Student: The target is an alpha/beta fold hydrolase from Alphaproteobacteria. Its site is made mostly of helices and loops, and mixes hydrophobic side chains with arginine and lysine.

The target sequence is: MVLPGFLATDRSTLGLQKALAGAGYRVTGWGLGINRGVSARTLDDIVAQVERFGGGRPTILVGWSLGGIYAREVAKKRPDLVAKVITMGSPFSGHPRANNVWRLYELIARHPVDAPPIEAELAQKPPVPTIALWSRKDGIVAPAAARGQDGERDRAIELECSHMAFAVSSKAWPHVVAAVRDG

The starting 93-residue minibinder is: SDEEEEKEARLEKAKAKLRKELKAKADEFDRVGKELGLEETPMFKILDEFKQIFVYQMTKQLDDGEIDVEDSVDFAAAMLESFFEVLIEKLRR

In silico complex, binder last:
Amino acid sequence: MVLPGFLATDRSTLGLQKALAGAGYRVTGWGLGINRGVSARTLDDIVAQVERFGGGRPTILVGWSLGGIYAREVAKKRPDLVAKVITMGSPFSGHPRANNVWRLYELIARHPVDAPPIEAELAQKPPVPTIALWSRKDGIVAPAAARGQDGERDRAIELECSHMAFAVSSKAWPHVVAAVRDG
Amino acid sequence: SDEEEEKEARLEKAKAKLRKELKAKADEFDRVGKELGLEETPMFKILDEFKQIFVYQMTKQLDDGEIDVEDSVDFAAAMLESFFEVLIEKLRR
């Protein structure tokens, strides 16, 4: 399952979904429309979508930006439903304001970035294989926030792409497919 | 080939249409903010800053293109629709 970034829909990740399908995976988007921020209701809705899609088999979650935060939290809540988490430019580590969109986020999501309406330690590693894709060229999320530290994920893989390119660039997709395959 | 030329022509028309839609949405945002008397509010100033950044980034994406022009157009169309829906909704509450 591919989870979109903040203010994005499944249409923004269609290229990545096609690349994963072309690699032989059964693929879906999150099916929940616009990603408007973190909420307990949305987290529960993602869990329901993952359970429906998996049909009794654990699912690989690939999250872009805020979608990777959700992927990690889903895996913490229901590790039985999640085979692996792959995050792409997702600010799970360090300071919650280590990005240049937190002011817009606080207006839309209606909560402080350091006090989300869910009980979560975002940097805590999910109890499943967890891989962070990050880029020093990320102009939206501080690279260290997306890379994470040892104990927050199992592997960190550096790409040379912009924040948007994780979702839209055919140059980034082979690296995402490799992370899904090899873990 | 004539098929490749027709595809390229359709994609350039799609880009031009998206540039017009981007401008129309940005103008709608400005109009709604003025009509509601919100232009001097801290909320509007923050939303307007991100609107200007978004307009610049989407225009650049449509101008520079990716290897697959069709995926770049689809991405821009998706982001334009969702971004402005949320921003204008926030102004109207």
């Amino acid at each position: 399952m591919v989870l979109p970034g903040f203010l994005a829909t499944d249409r923004s990740t269609l290229g990545l979904q096609k690349a994963l399908a072309g690699a032989g995976y059964r693929v879906t988007g999150w099916g929940l429309g616009i990603n408007r921020g973190v909420s307990a209701r949305t987290l529960d809705d993602i869990v329901a979508q993952v359970e429906r899609f998996g049909g009794g088999r654990p699912t690989i979650l690939v999250g872009w930006s805020l979608g990777g935060i959700y992927a990690r939290e889903v895996a913490k809540k229901r590790p039985d439903l999640v085979a692996k988490v792959i995050t792409m430019g997702s600010p799970f580590s360090g300071h919650p304001r280590a990005n240049n969109v937190w002011r817009l986020y606080e207006l839309i999501a209606r909560h402080p970035v350091d006090a989300p309406p869910i009980e979560a330690e975002l940097a805590q590693k999910p109890p499943v294989p967890t891989i962070a894709l990050w880029s020093r060229k990320d102009g939206i999320v501080a690279p260290a926030a997306a890379r994470g530290q040892d104990g927050e994920r199992d592997r960190a893989i550096e790409l040379e792409c912009s924040h948007m390119a994780f979702a839209v660039s055919s140059k980034a997709w082979p690296h995402v497919v490799a992370a899904v395959r090899d873990g | 080939s004539d098929e490749e030329e027709e595809k390229e022509a359709r994609l350039e028309k799609a880009k031009a249409k998206l540039r017009k839609e981007l401008k129309a949405k940005a103008d709608e945002f400005d109009r709604v903010g003025k009509e509601l008397g919100l232009e001097e509010t801290p909320m509007f100033k923050i939303l307007d800053e991100f609107k200007q950044i978004f307009v610049y980034q989407m225009t650049k994406q449509l101008d520079d293109g990716e290897i697959d022009v069709e995926d770049s157009v689809d991405f821009a169309a998706a982001m334009l629709e969702s971004f402005f829906e949320v921003l204008i909704e926030k102004l109207r509450r």

How do they meet?

Tutor: The binder's second helix lies against target R103 and L107, while its third reaches target L7, R11 and I34. All structures and binding changes here are computed, not measured. Each mutant is compared with the parent, meaning the best design so far.

Student: Would Q to M at position 61 be a step backward for this binder?

Tutor: No, a predicted step forward. On helix 2, Q61 has no steady target contact, whereas M61 rests against target M164, A165 and V168. A flexible, nonpolar side chain probably suits this hydrophobic patch better than an amide. This mutant becomes the parent.

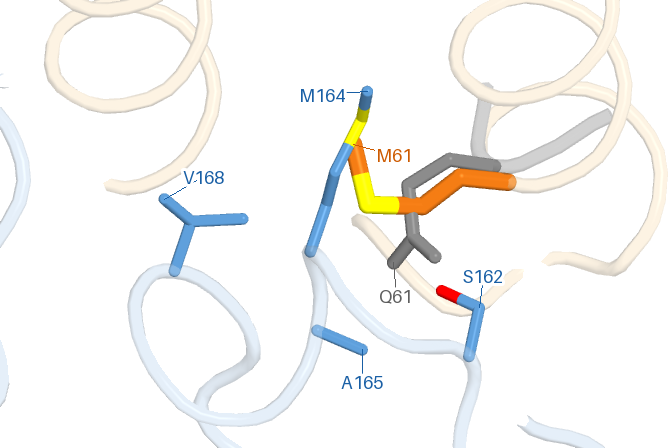
Q to M at position 61, with the old side chain gray, the new one orange, and target S162, M164, A165 and V168 blue. Throughout, dashed lines are the polar contacts of just the one model drawn; the text counts only contacts that most of the models share.

Student: My colleague thinks E to D at position 81 binds more poorly than the parent. Is that true?

Tutor: No, predicted binding is comparable. E81, on helix 3, forms a salt bridge with target R11, which the shorter aspartate hardly reaches. That bridge seems dispensable, though the parent keeps E81.

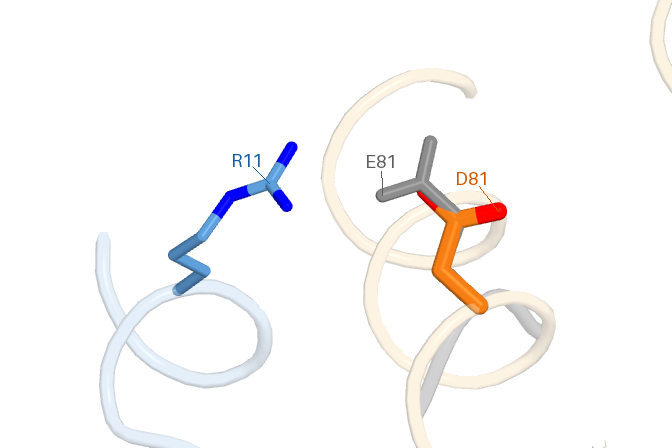
E to D at position 81, beside target R11.

Student: In which direction does R to Q at position 93 push binding?

Tutor: Upward, in the prediction. At the binder's tail, R93 has no lasting partner, but Q93 hydrogen-bonds to target R110. Removing a positive charge near that arginine may also help. The substitution is carried forward.

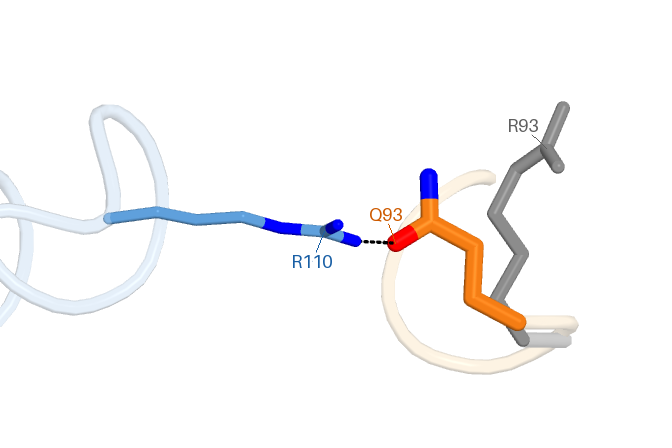
R to Q at position 93, beside target R110.

Student: I need a binder at least as good as the parent. Does D to S at position 2 clear that bar?

Tutor: Yes, it is predicted to match it. Neither residue, at the start of helix 1, holds a contact with the target. A tie leaves the parent unchanged.

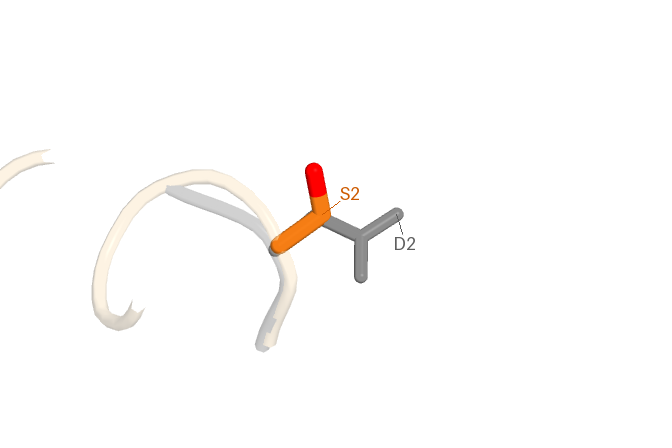
D to S at position 2, with no target residue close enough to draw.

Student: Does E to Q at position 8 reduce affinity?

Tutor: No, computed affinity stays as it is. This helix 1 position engages the target with neither side chain, so its charge appears unimportant.

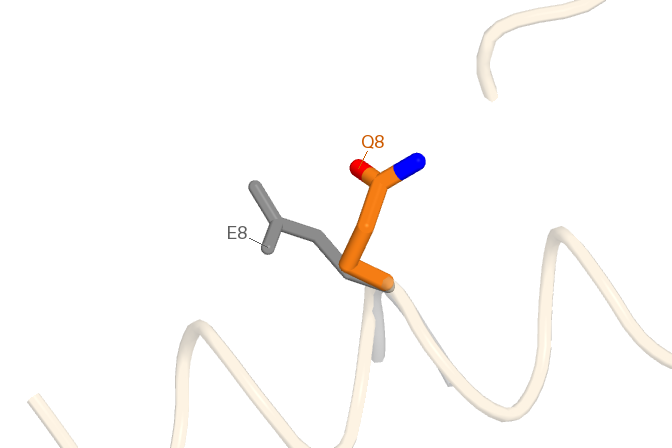
E to Q at position 8, with no target residue within drawing range.

Student: Would F to Y at position 54 be a step backward?

Tutor: No, more like standing still, as modelled. Either ring leans from helix 2 onto target M164, and the added hydroxyl finds no new partner.

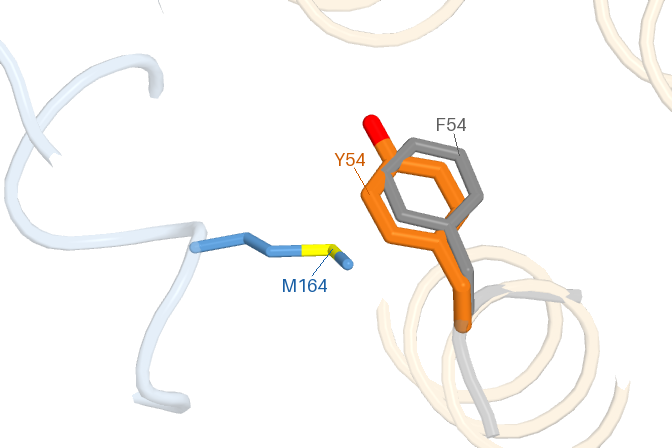
F to Y at position 54, beside target M164.

Student: Is my colleague right that Q to M at position 57 weakens binding?

Tutor: Yes, predicted binding is weaker. Q57, on helix 2, touches target G139, I140 and M164, and methionine keeps only the last two. Binder I53, F54 and M61 also lose contacts with target N100, M164 and V168, respectively. That loosening along the helix may outweigh a new hydrogen bond from binder D68 to target S170. Q57 stays.

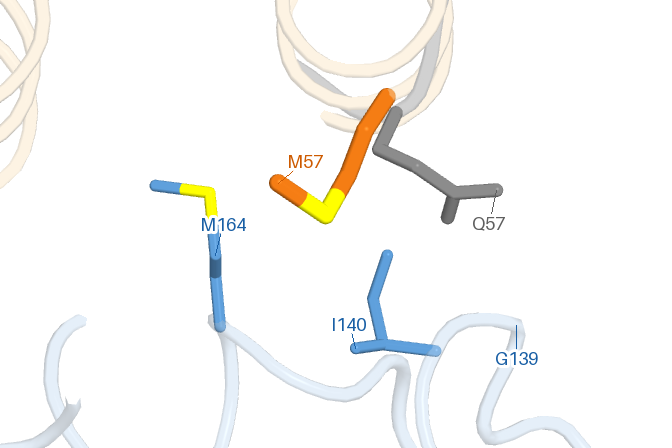
Q to M at position 57, with target G139, I140 and M164.

Student: Which way does F to G at position 75 push binding?

Tutor: Upward, by the prediction. F75, on helix 3, contacts target S12, L14, G15, V168 and W173, while glycine only grazes R11, S12 and V168. However, the preceding binder loop gains contacts: D68 hydrogen-bonds to the backbone of target S170, and V69 meets target W173. Although helix 2 sheds some contacts, removing the bulky ring may let this loop settle closer. G75 joins the parent.

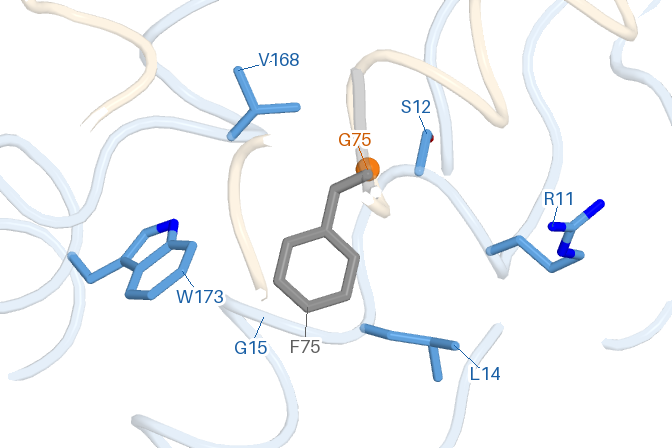
F to G at position 75, with target R11, S12, L14, G15, V168 and W173.

Student: Is the mutant with V to I at position 69 at least as good as this parent?

Tutor: Yes, it is a predicted match. Both loop residues sit against target S170 and W173, so the extra carbon brings no evident benefit. V69 remains.

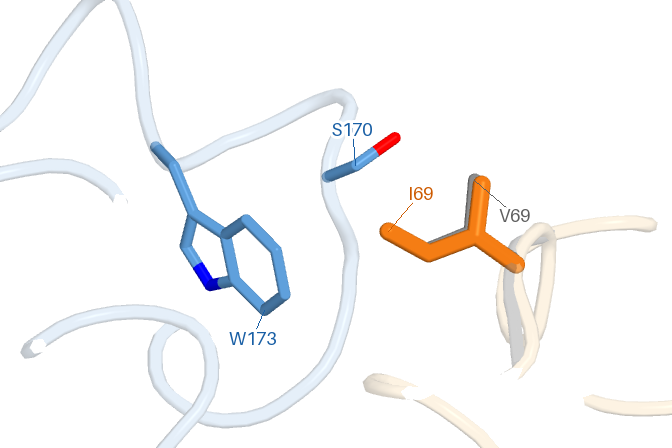
V to I at position 69, with target S170 and W173.

Student: Does M to L at position 43 lower affinity?

Tutor: No, expected affinity is about the same. Leucine preserves the hydrophobic contact from helix 2 to target L107. Elsewhere, binder I46 loses target R103 and L107, while binder Q57 gains target G139.

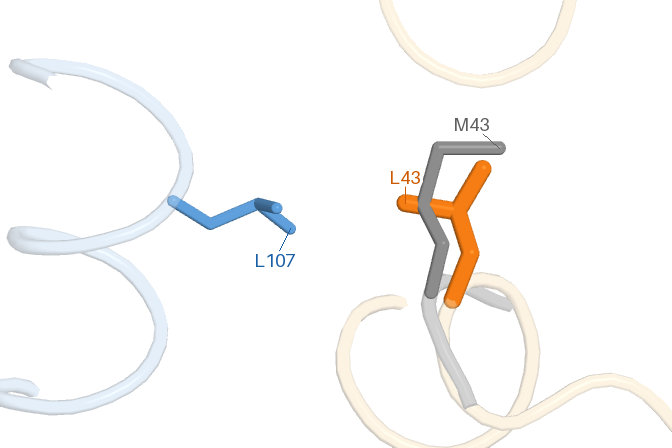
M to L at position 43, beside target L107.

Student: Would Q to R at position 57 set the binder back?

Tutor: No, it holds its ground in the prediction. Glutamine lies against target I140 and M164, whereas arginine contacts G139 and hydrogen-bonds to its backbone. Given methionine's result in an earlier parent, a polar tip may be useful here.

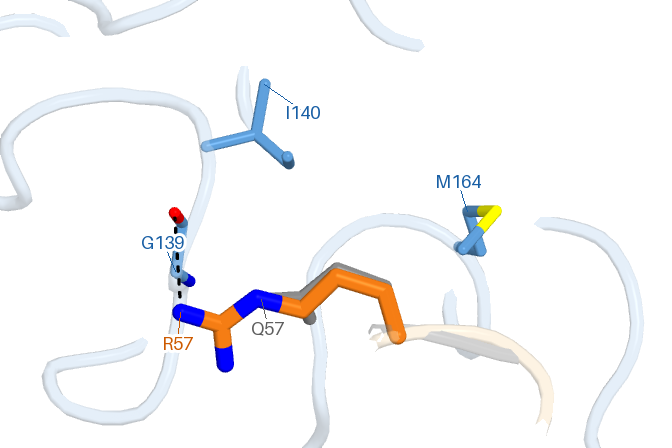
Q to R at position 57, with target G139, I140 and M164.

Student: My colleague expects poorer binding from D to Q at position 71. Do you agree?

Tutor: No, modelled binding is comparable. On helix 3, D71 pairs with the charge of target K18, while glutamine merely brushes G15, K18 and W173. Salt bridges compete with water, which may explain why losing this one matters little.

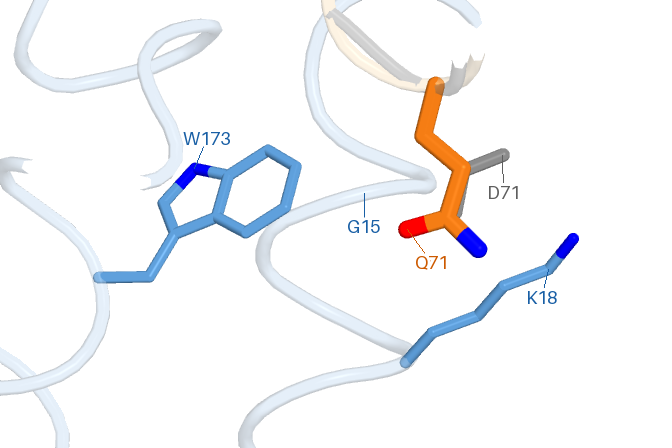
D to Q at position 71, with target G15, K18 and W173.

Student: Where does E to F at position 85 move binding?

Tutor: Nowhere; predicted binding stays put. The glutamate on helix 3 scarcely reaches target I34, and phenylalanine packs against it. The contacts don't explain why this hydrophobic pairing brings no gain.

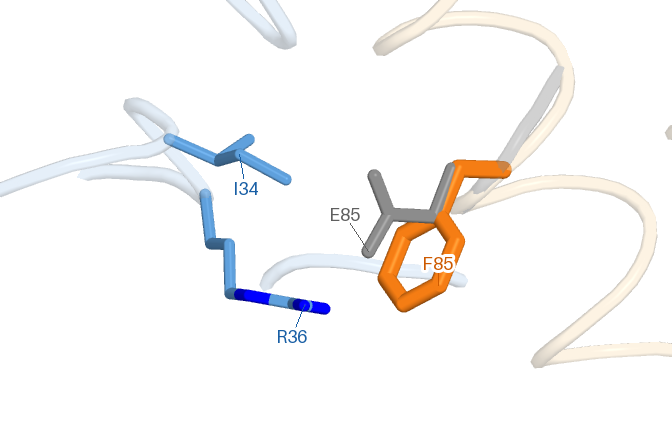
E to F at position 85, with target I34 and R36.

Student: Does K to E at position 90 meet the parent's standard?

Tutor: Yes, the two are predicted to be level. K90, late in helix 3, contacts target L107 and I108 and hydrogen-bonds to the L107 backbone, but sits near the positive R110. Glutamate keeps I108 and forms a salt bridge with R110, while losing L107. These changes may cancel.

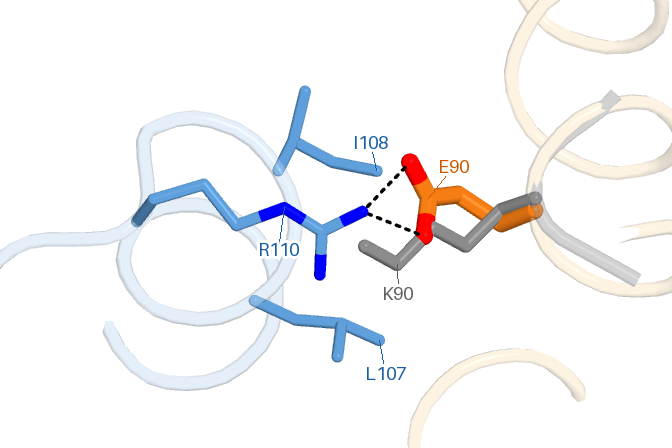
K to E at position 90, with target L107, I108 and R110.

Student: Does K to V at position 90 reduce affinity?

Tutor: No, computed affinity holds. Valine gives up lysine's hydrogen bond and packing, only skimming target I108, but also removes the like charge near R110. This could be another even trade, or the position may contribute little.

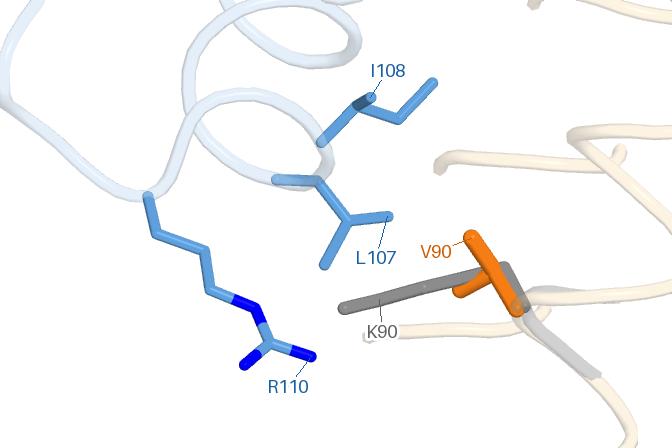
K to V at position 90, with target L107, I108 and R110.

Student: Would L to A at position 47 be a step backward?

Tutor: No, the prediction is a standstill. L47, on helix 2, rests on target L107, while alanine makes only glancing contact with L104. Binder M43 and I46 also cover L107, perhaps making the leucine redundant.

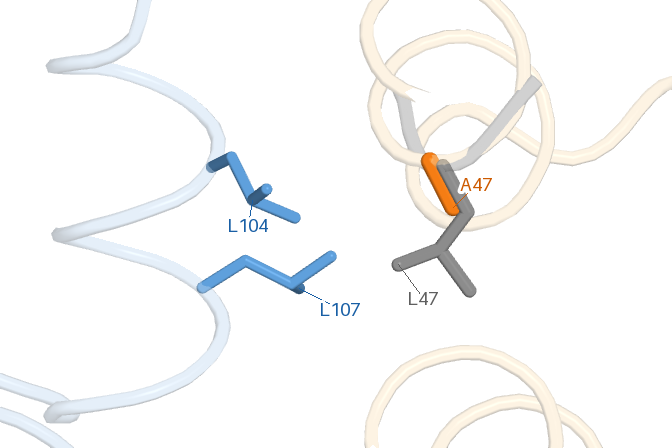
L to A at position 47, with target L104 and L107.

Student: Which design is best overall?

Tutor: The one combining Q to M at position 61, F to G at position 75 and R to Q at position 93. Its predicted binding is far better than the starting design's, and its interface is modelled with confidence.

Its sequence is: SDEEEEKEARLEKAKAKLRKELKAKADEFDRVGKELGLEETPMFKILDEFKQIFVYQMTKMLDDGEIDVEDSVDGAAAMLESFFEVLIEKLRQ

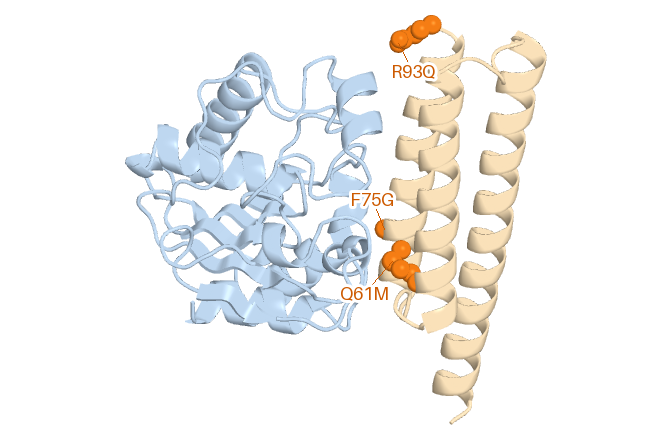
The final complex, with the target pale blue, the binder pale orange, and side chains that differ from the start as orange spheres.

Student: What does this target want from a binder?

Tutor: The predictions favor a nonpolar side chain at binder position 61, against target M164, A165 and V168. They prefer glycine to a bulky ring at 75, and glutamine to arginine at 93, although Q93's hydrogen bond is not a steady feature of the final interface.

Binder F50 lies against target N100, V101, R103 and L104, while binder F83 and V86 cover target L7. Binder E49 and E89 pair with target R103 and R36. These hydrophobic and acidic residues look well matched, but no mutant tests them.

Binder positions 43, 47, 54, 69, 71, 81, 85 and 90 tolerate the single substitutions tried. The predictions favor keeping 57 polar and avoiding methionine there, and they caution against assuming that an added contact or salt bridge strengthens binding.